User: The target is the PilT protein domain protein from Clostridia.

Target sequence: MGAAPKVVLDTNVIISALGWNGPERRVYELCMRGQIELCLCPAILEELLRVLEYPKFKFPRSHKAALVQDLLRIATLSEPDTAPDIVKEDPADNHLLACATAAQAQFLLTGDQHLLQLSRYGSTTICTAAVFLNPAPA

Starting minibinder: SLASLRLREEAEAVKRLGPSMSAEDLVAFIQRAIPIDMEVAVEIFIQFYDQLPKKDRNGILFSMVRQSN

Co-folded model of the target and the binder:
Amino acid sequence: MGAAPKVVLDTNVIISALGWNGPERRVYELCMRGQIELCLCPAILEELLRVLEYPKFKFPRSHKAALVQDLLRIATLSEPDTAPDIVKEDPADNHLLACATAAQAQFLLTGDQHLLQLSRYGSTTICTAAVFLNPAPA
Amino acid sequence: SLASLRLREEAEAVKRLGPSMSAEDLVAFIQRAIPIDMEVAVEIFIQFYDQLPKKDRNGILFSMVRQSN
Repeated sequence: MGAAPKVVLDTNVIISALGWNGPERRVYELCMRGQIELCLCPAILEELLRVLEYPKFKFPRSHKAALVQDLLRIATLSEPDTAPDIVKEDPADNHLLACATAAQAQFLLTGDQHLLQLSRYGSTTICTAAVFLNPAPA
Repeated sequence: SLASLRLREEAEAVKRLGPSMSAEDLVAFIQRAIPIDMEVAVEIFIQFYDQLPKKDRNGILFSMVRQSN
């Protein structure tokens, strides 16, 4: 009966989930099982595709396609009107905030200190994957 | 399926000719591929991503999500 929480993941959280076994991977697995509603926007996917082309991530094209297919299968895609100019140091952070707003996400998961310092954007709580999984007692 | 097999054969030609294909023709191929064989659609989309206008990238992503959900 209860709806899965709506969550936006920072690109680096997705990359961390692929790279090693930690709280980011646990969140990603919950998304794959439908226990979290993963919210995406085109800008987030674009950044992911660019990062996956970095030489240190020498993924075969078939692995990239499988990753994209998995995300497309489980994600809700939103199109924000415009990215806000809130975090001037990193425009990609502003795309995350715009996505969270457009999706009406309850959470935005990130390790970025600029975003974490905000703690909240509108009705969206900004926290790490670890905090999301083990929130402070009520 | 037979449609998927034919599409895969077409996709091999698209991989070779894609750098010289118009963005419109690439978009049309990807959009047609989505309901037939999503794996092909995603592979071509990723391979030729930089040649696609932003509007068309978004259109393809929404089509893929709709087909996948």

All structures and binding changes here are computed predictions, not lab measurements.

What does the binder swap E39->R do to the strength of the complex?

Expert: It is predicted to strengthen it. In binder helix 3, E39 only grazes the target's Q69. Arginine hydrogen-bonds to that glutamine and rests against target A66, probably helped by its longer reach. Binder S68 also picks up target R73. This mutant becomes the working design.

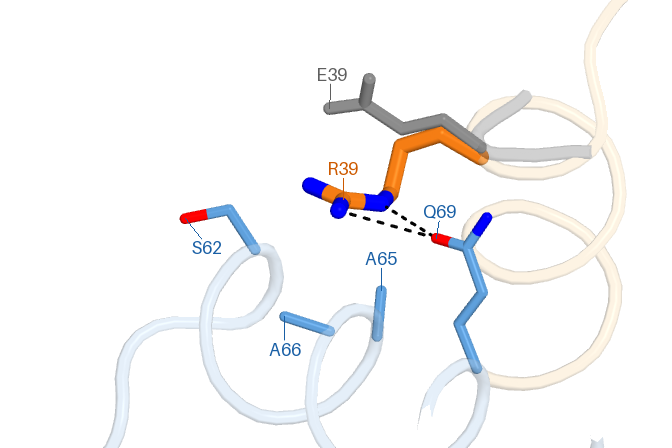
E39->R near target A66 and Q69, with the old side chain gray, the new one orange and target residues blue. In every panel, a dashed line is a polar contact in that particular model; only those that persist from model to model count as bonds in the text.

User: What would you expect from F62->G?

Expert: Expect much weaker binding. F62, in binder helix 4, lies against target L77, S78 and E79, and with glycine the binder has no reliable placement. Losing the ring likely removes an anchor, and glycine may also loosen the helix. F62 stays.

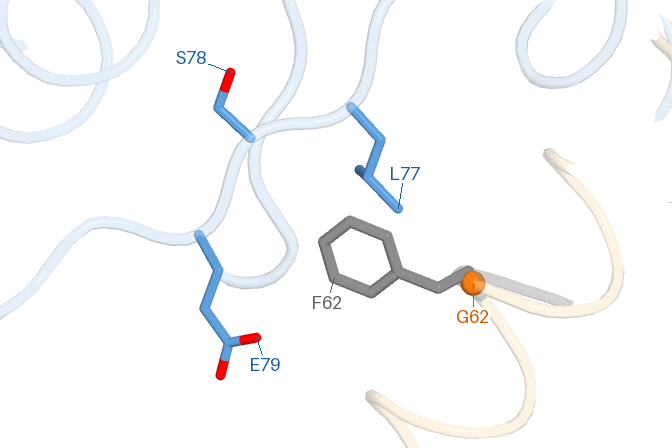
F62->G beside target L77, S78 and E79.

User: Is V42->T + K54->R likely to gain or lose affinity?

Expert: Likely to lose it. Binder T42 meets target A65 and V68 just as valine does, and R54, like lysine, only brushes target E46. Binder M38 and R39 add contacts with target Q69, while binder I46 loses target V68. A hydroxyl may suit that nonpolar patch poorly, but the two effects can't be separated. Neither swap is kept.

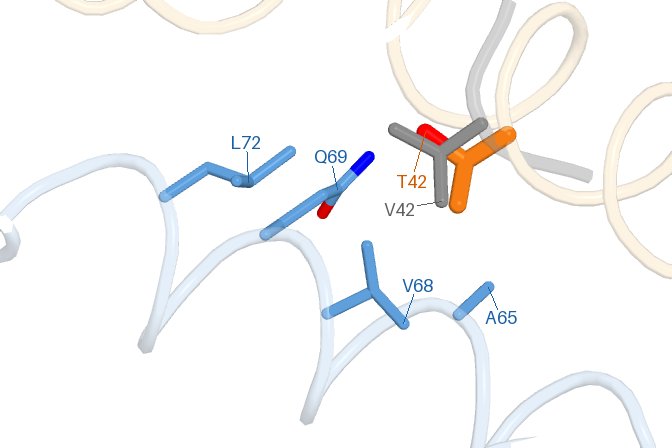
V42->T near target A65, V68, Q69 and L72.

User: How does K54->L affect the strength of the complex?

Expert: It weakens it sharply in the prediction, leaving no dependable binding mode. K54, in binder helix 4, hardly reaches target E46, so direct contact explains little. Its positive charge may matter near that acidic residue. The lysine stays.

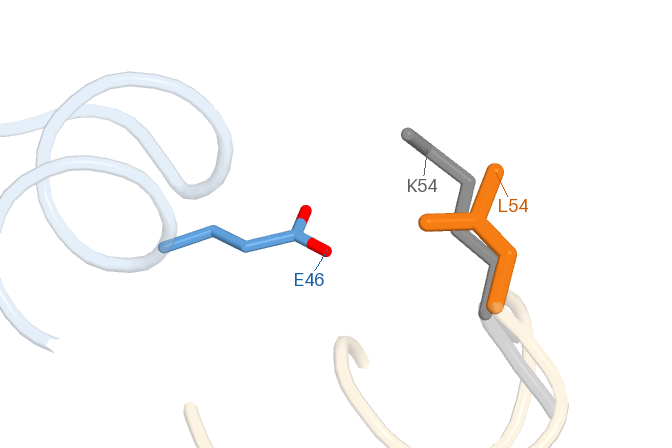
K54->L near target E46.

User: What should happen with N69->Q?

Expert: Expect stronger binding, probably. The binder's terminal N69 only skims target L72, R73 and A75 in the working design. Glutamine, one carbon longer, hydrogen-bonds to their backbone and lies against R73, although binder S68 gives up its contact there. The extra length seems to bring the amide within range. The swap is carried forward.

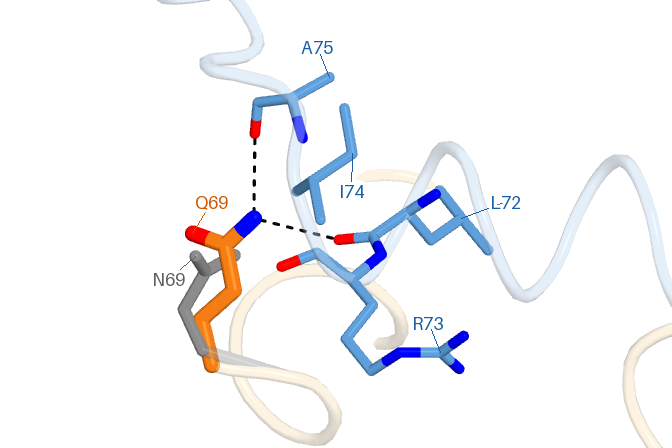
N69->Q beside target L72, R73, I74 and A75.

User: Would M38->F + I46->Y gain or lose affinity?

Expert: It is likely to lose a great deal. In binder helix 3, M38 contacts target Q69, and I46 sits against target L49, K64, A65 and V68. With both aromatics in place, no convincing complex emerges. The rigid rings may be too bulky, though either could be responsible. Both are dropped.

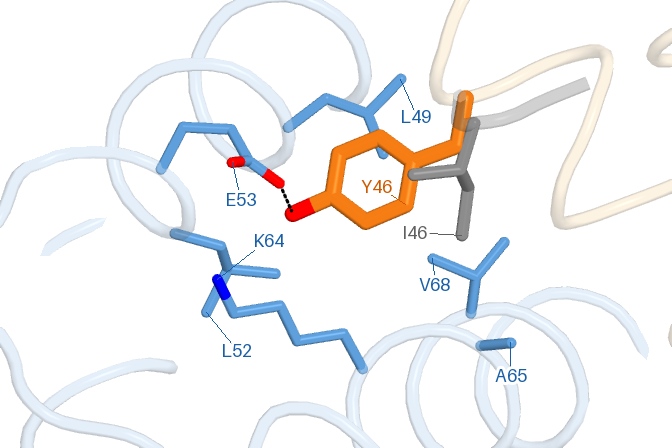
I46->Y among target L49, E53, K64, A65 and V68.

User: What does L17->E + Y49->R do to the complex?

Expert: It is predicted to strengthen it. Binder Y49 leans on target E46 and L49. Arginine keeps the L49 contact and forms a salt bridge with E46, despite approaching the positive target R50. Binder F62 and V65 gain target S78 and L72 respectively, while binder I46 loses target V68. Position 17, in binder helix 1, makes no lasting target contact either way. The salt bridge is a plausible cause, but neither swap is tested alone. Both enter the working design.

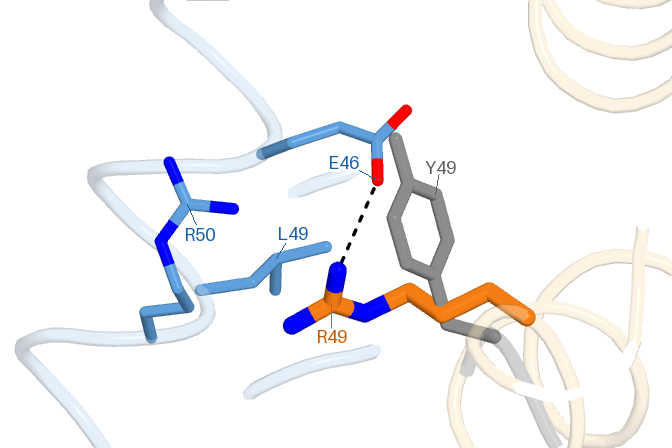
Y49->R beside target E46, L49 and R50.

User: What would you expect if V65->N were applied?

Expert: Expect weaker binding, likely. V65, in binder helix 4, nestles against target L72 and L77. Asparagine holds no consistent contact, and the binder sits differently. A polar amide is presumably a poor partner for those leucines. The valine stays.

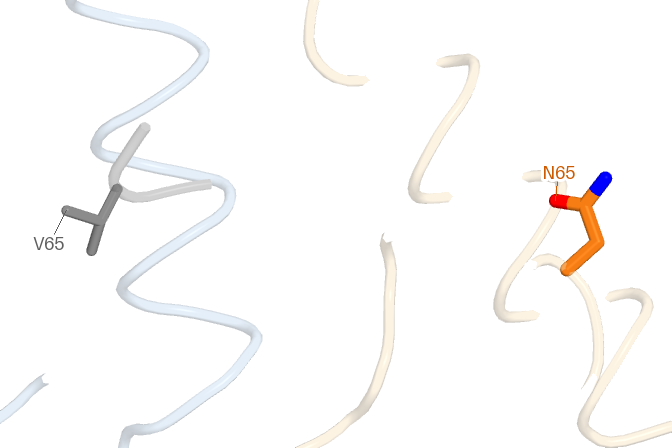
Close-up of V65->N in the binder.

User: Assess whether V42->L gains or loses affinity.

Expert: It likely loses affinity. Leucine keeps the binder valine's contacts with target A65, V68 and Q69 and adds L72. Other contacts form too, but binder V65 loses target L72. The larger side chain may disturb neighbouring packing, so touching more need not mean fitting better. V42 stays.

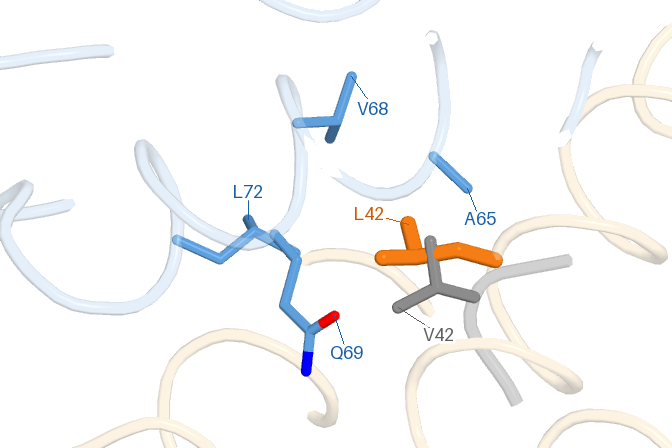
V42->L near target A65, V68, Q69 and L72.

User: What does N58->D do to binding strength?

Expert: The prediction is stronger binding. N58, in binder helix 4, rests on target P42 and hydrogen-bonds to target E79. Aspartate keeps P42 but trades that bond for a nearby like charge, so the local contacts don't explain the gain. Changes along binder helix 3 may contribute: M38 and R39 leave target Q69 for L72 and A65 respectively, and F45 meets target E46. This is now the working design.

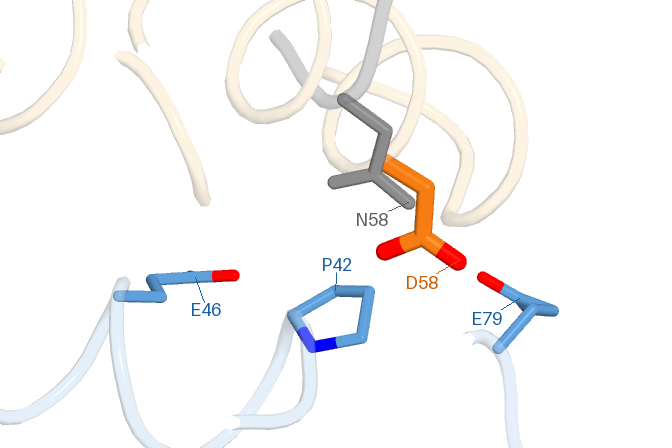
N58->D near target P42, E46 and E79.

User: What would you expect from R8->K?

Expert: Expect weaker binding. Neither residue at this position in binder helix 1 stays in touch with the target, and the charge is unchanged, so the contacts offer no explanation. R8 is retained.

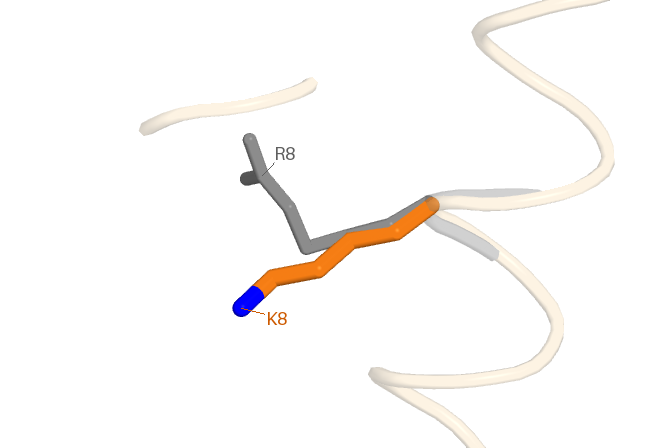
Close-up of R8->K in the binder.

User: Is K54->D likely to gain or lose affinity?

Expert: Likely to lose heavily, with no trustworthy arrangement of the complex. In the working design, binder K54 now forms a salt bridge with target E79. Aspartate would remove it and put a negative charge near that glutamate. Together with the leucine mutant, this suggests that positive charge matters here. K54 stays.

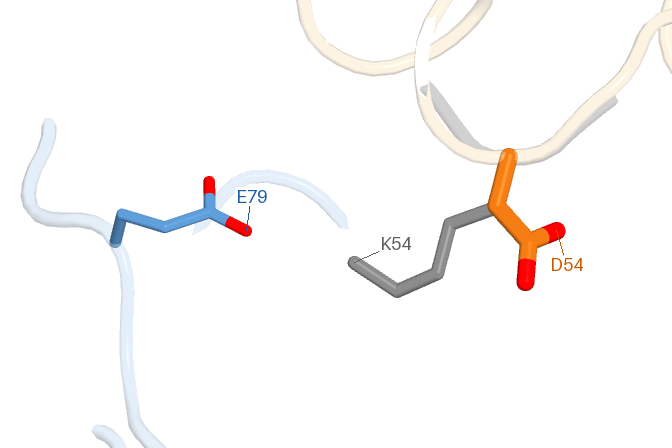
K54->D near target E79.

User: How does S68->T change the strength of the complex?

Expert: It is predicted to weaken it greatly. S68, in binder helix 4, sits against target L72. Threonine hydrogen-bonds to that residue's backbone, but the binder shifts. Binder V42 gains target A65, V68 and Q69, while binder M38, R39 and F45 lose the contacts that came with D58. The added methyl may be hard to accommodate. The serine stays.

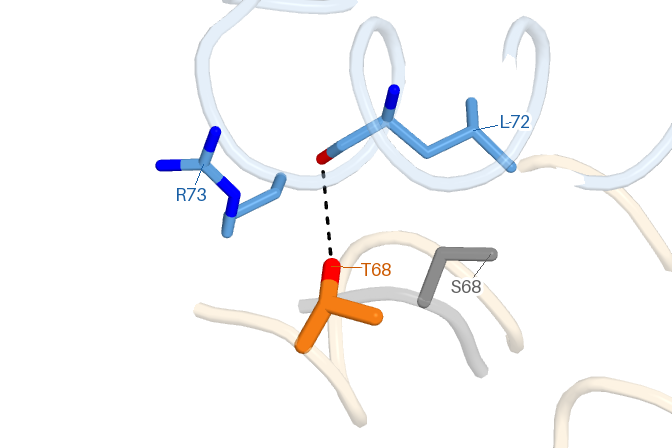
S68->T beside target L72 and R73.

User: What should happen with D58->E + F62->M?

Expert: Expect far weaker binding. Binder E58 loses the aspartate's contact with target P42. Binder M62 still reaches target P42 and L77, as phenylalanine does, and adds E79. The binder moves, and its M38, R39 and F45 again lose their partners. The longer acid or the missing ring could be the cause. Neither swap is kept.

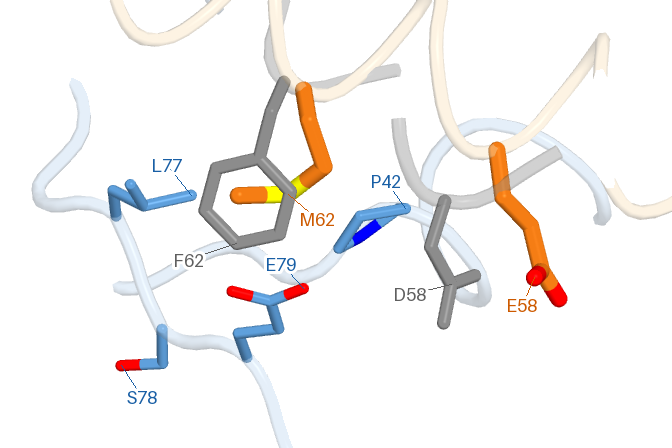
D58->E + F62->M near target P42, L77, S78 and E79.

User: Would I46->F gain or lose affinity?

Expert: It is likely to lose a lot. Binder I46 now lies against target L49, R50 and E53. Phenylalanine keeps these and reaches target E46, but binder R49 stops packing against E46, and the salt bridge from binder K54 to target E79 disappears. The ring may crowd its neighbours. I46 stays.

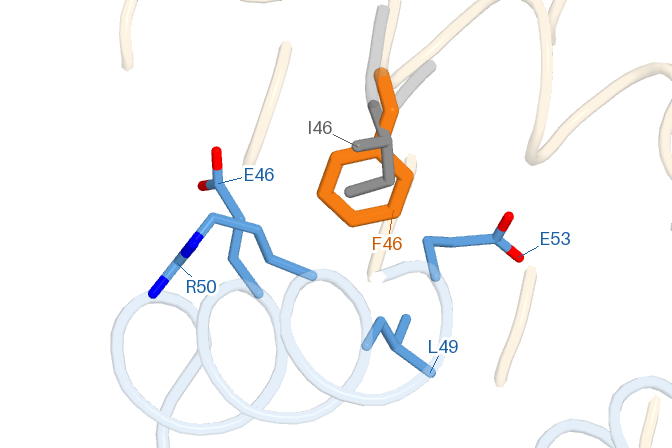
I46->F among target E46, L49, R50 and E53.

User: What does F45->L do to the complex?

Expert: It weakens it markedly in the prediction. F45, in binder helix 3, rests on target E46, whereas leucine meets target L49 and the binder is displaced. Binder M38 and R39 return to target Q69, while binder I46 and R49 lose packing against target R50 and E46 respectively. The ring may help seat this helix. F45 stays.

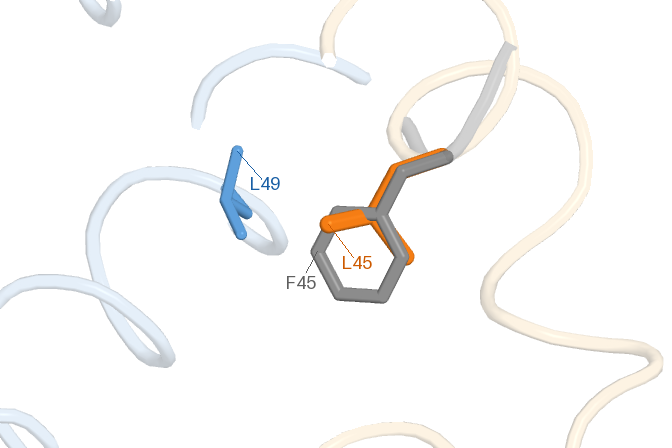
F45->L near target L49.

User: What would you expect from E43->K + D58->G?

Expert: Expect much weaker binding, with no credible placement. E43, in binder helix 3, only brushes target E53, while binder D58 contacts target P42. Glycine removes that side chain and may destabilize helix 4, but the charge reversal at 43 could also matter. Both swaps are dropped.

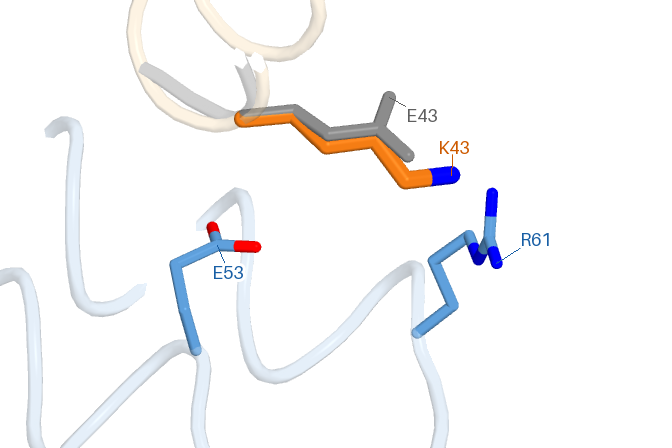
E43->K near target E53 and R61.

User: Assess whether I46->T gains or loses affinity.

Expert: It likely loses substantially. Of the binder isoleucine's partners, target L49, R50 and E53, threonine keeps only E53. The salt bridge between binder K54 and target E79 is lost too. Since phenylalanine also fares badly, the site seems to need a nonpolar side chain of about isoleucine's size. I46 stays.

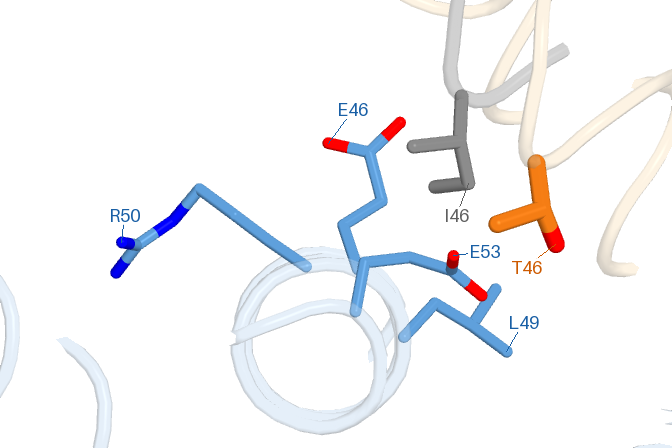
I46->T among target E46, L49, R50 and E53.

User: Which design comes out best overall, and what does this target want from a binder?

Expert: The best carries L17->E + E39->R + Y49->R + N58->D + N69->Q. It is predicted to bind far better than the starting design, with a confidently modelled interface.

Final sequence: SLASLRLREEAEAVKREGPSMSAEDLVAFIQRAIPIDMRVAVEIFIQFRDQLPKKDRDGILFSMVRQSQ

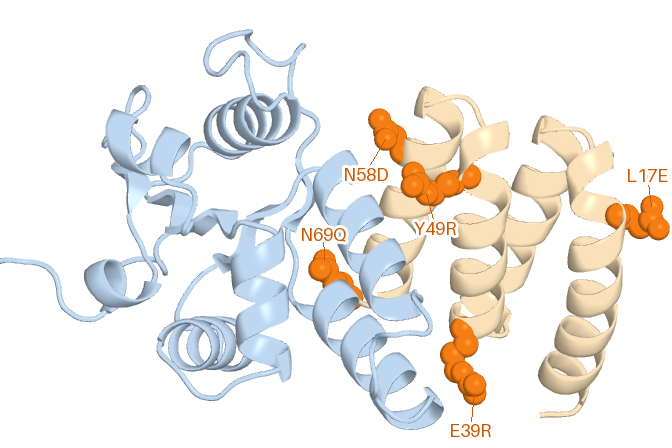
The whole final complex, with the target pale blue, the binder pale orange and side chains that differ from the start as orange spheres.

The predictions favor a closely fitted nonpolar face on binder helices 3 and 4. In helix 4, L61 covers target P42, L45 and E46, aromatic F62 covers P42 and L77, and M64 and V65 meet L72 and L77 respectively. In helix 3, they favor valine at 42 by target E53, a ring at 45 against E46, and isoleucine at 46 against L49, R50 and E53, with M38 on L72 and R39 on A65.

Around that face, they favor positive side chains opposite the target's acids: binder R49 and R57 pair with E46, and K54 with E79. They also favor a small serine at binder 68, a glutamine at 69 long enough to reach the target backbone at L72, R73 and A75, and aspartate at 58 despite its acidic neighbour.

They argue against stripping the ring from binder 45 or 62, placing a polar residue at 46 or 65, adding bulk at 42, 46 or 68, and removing the positive charge at 54.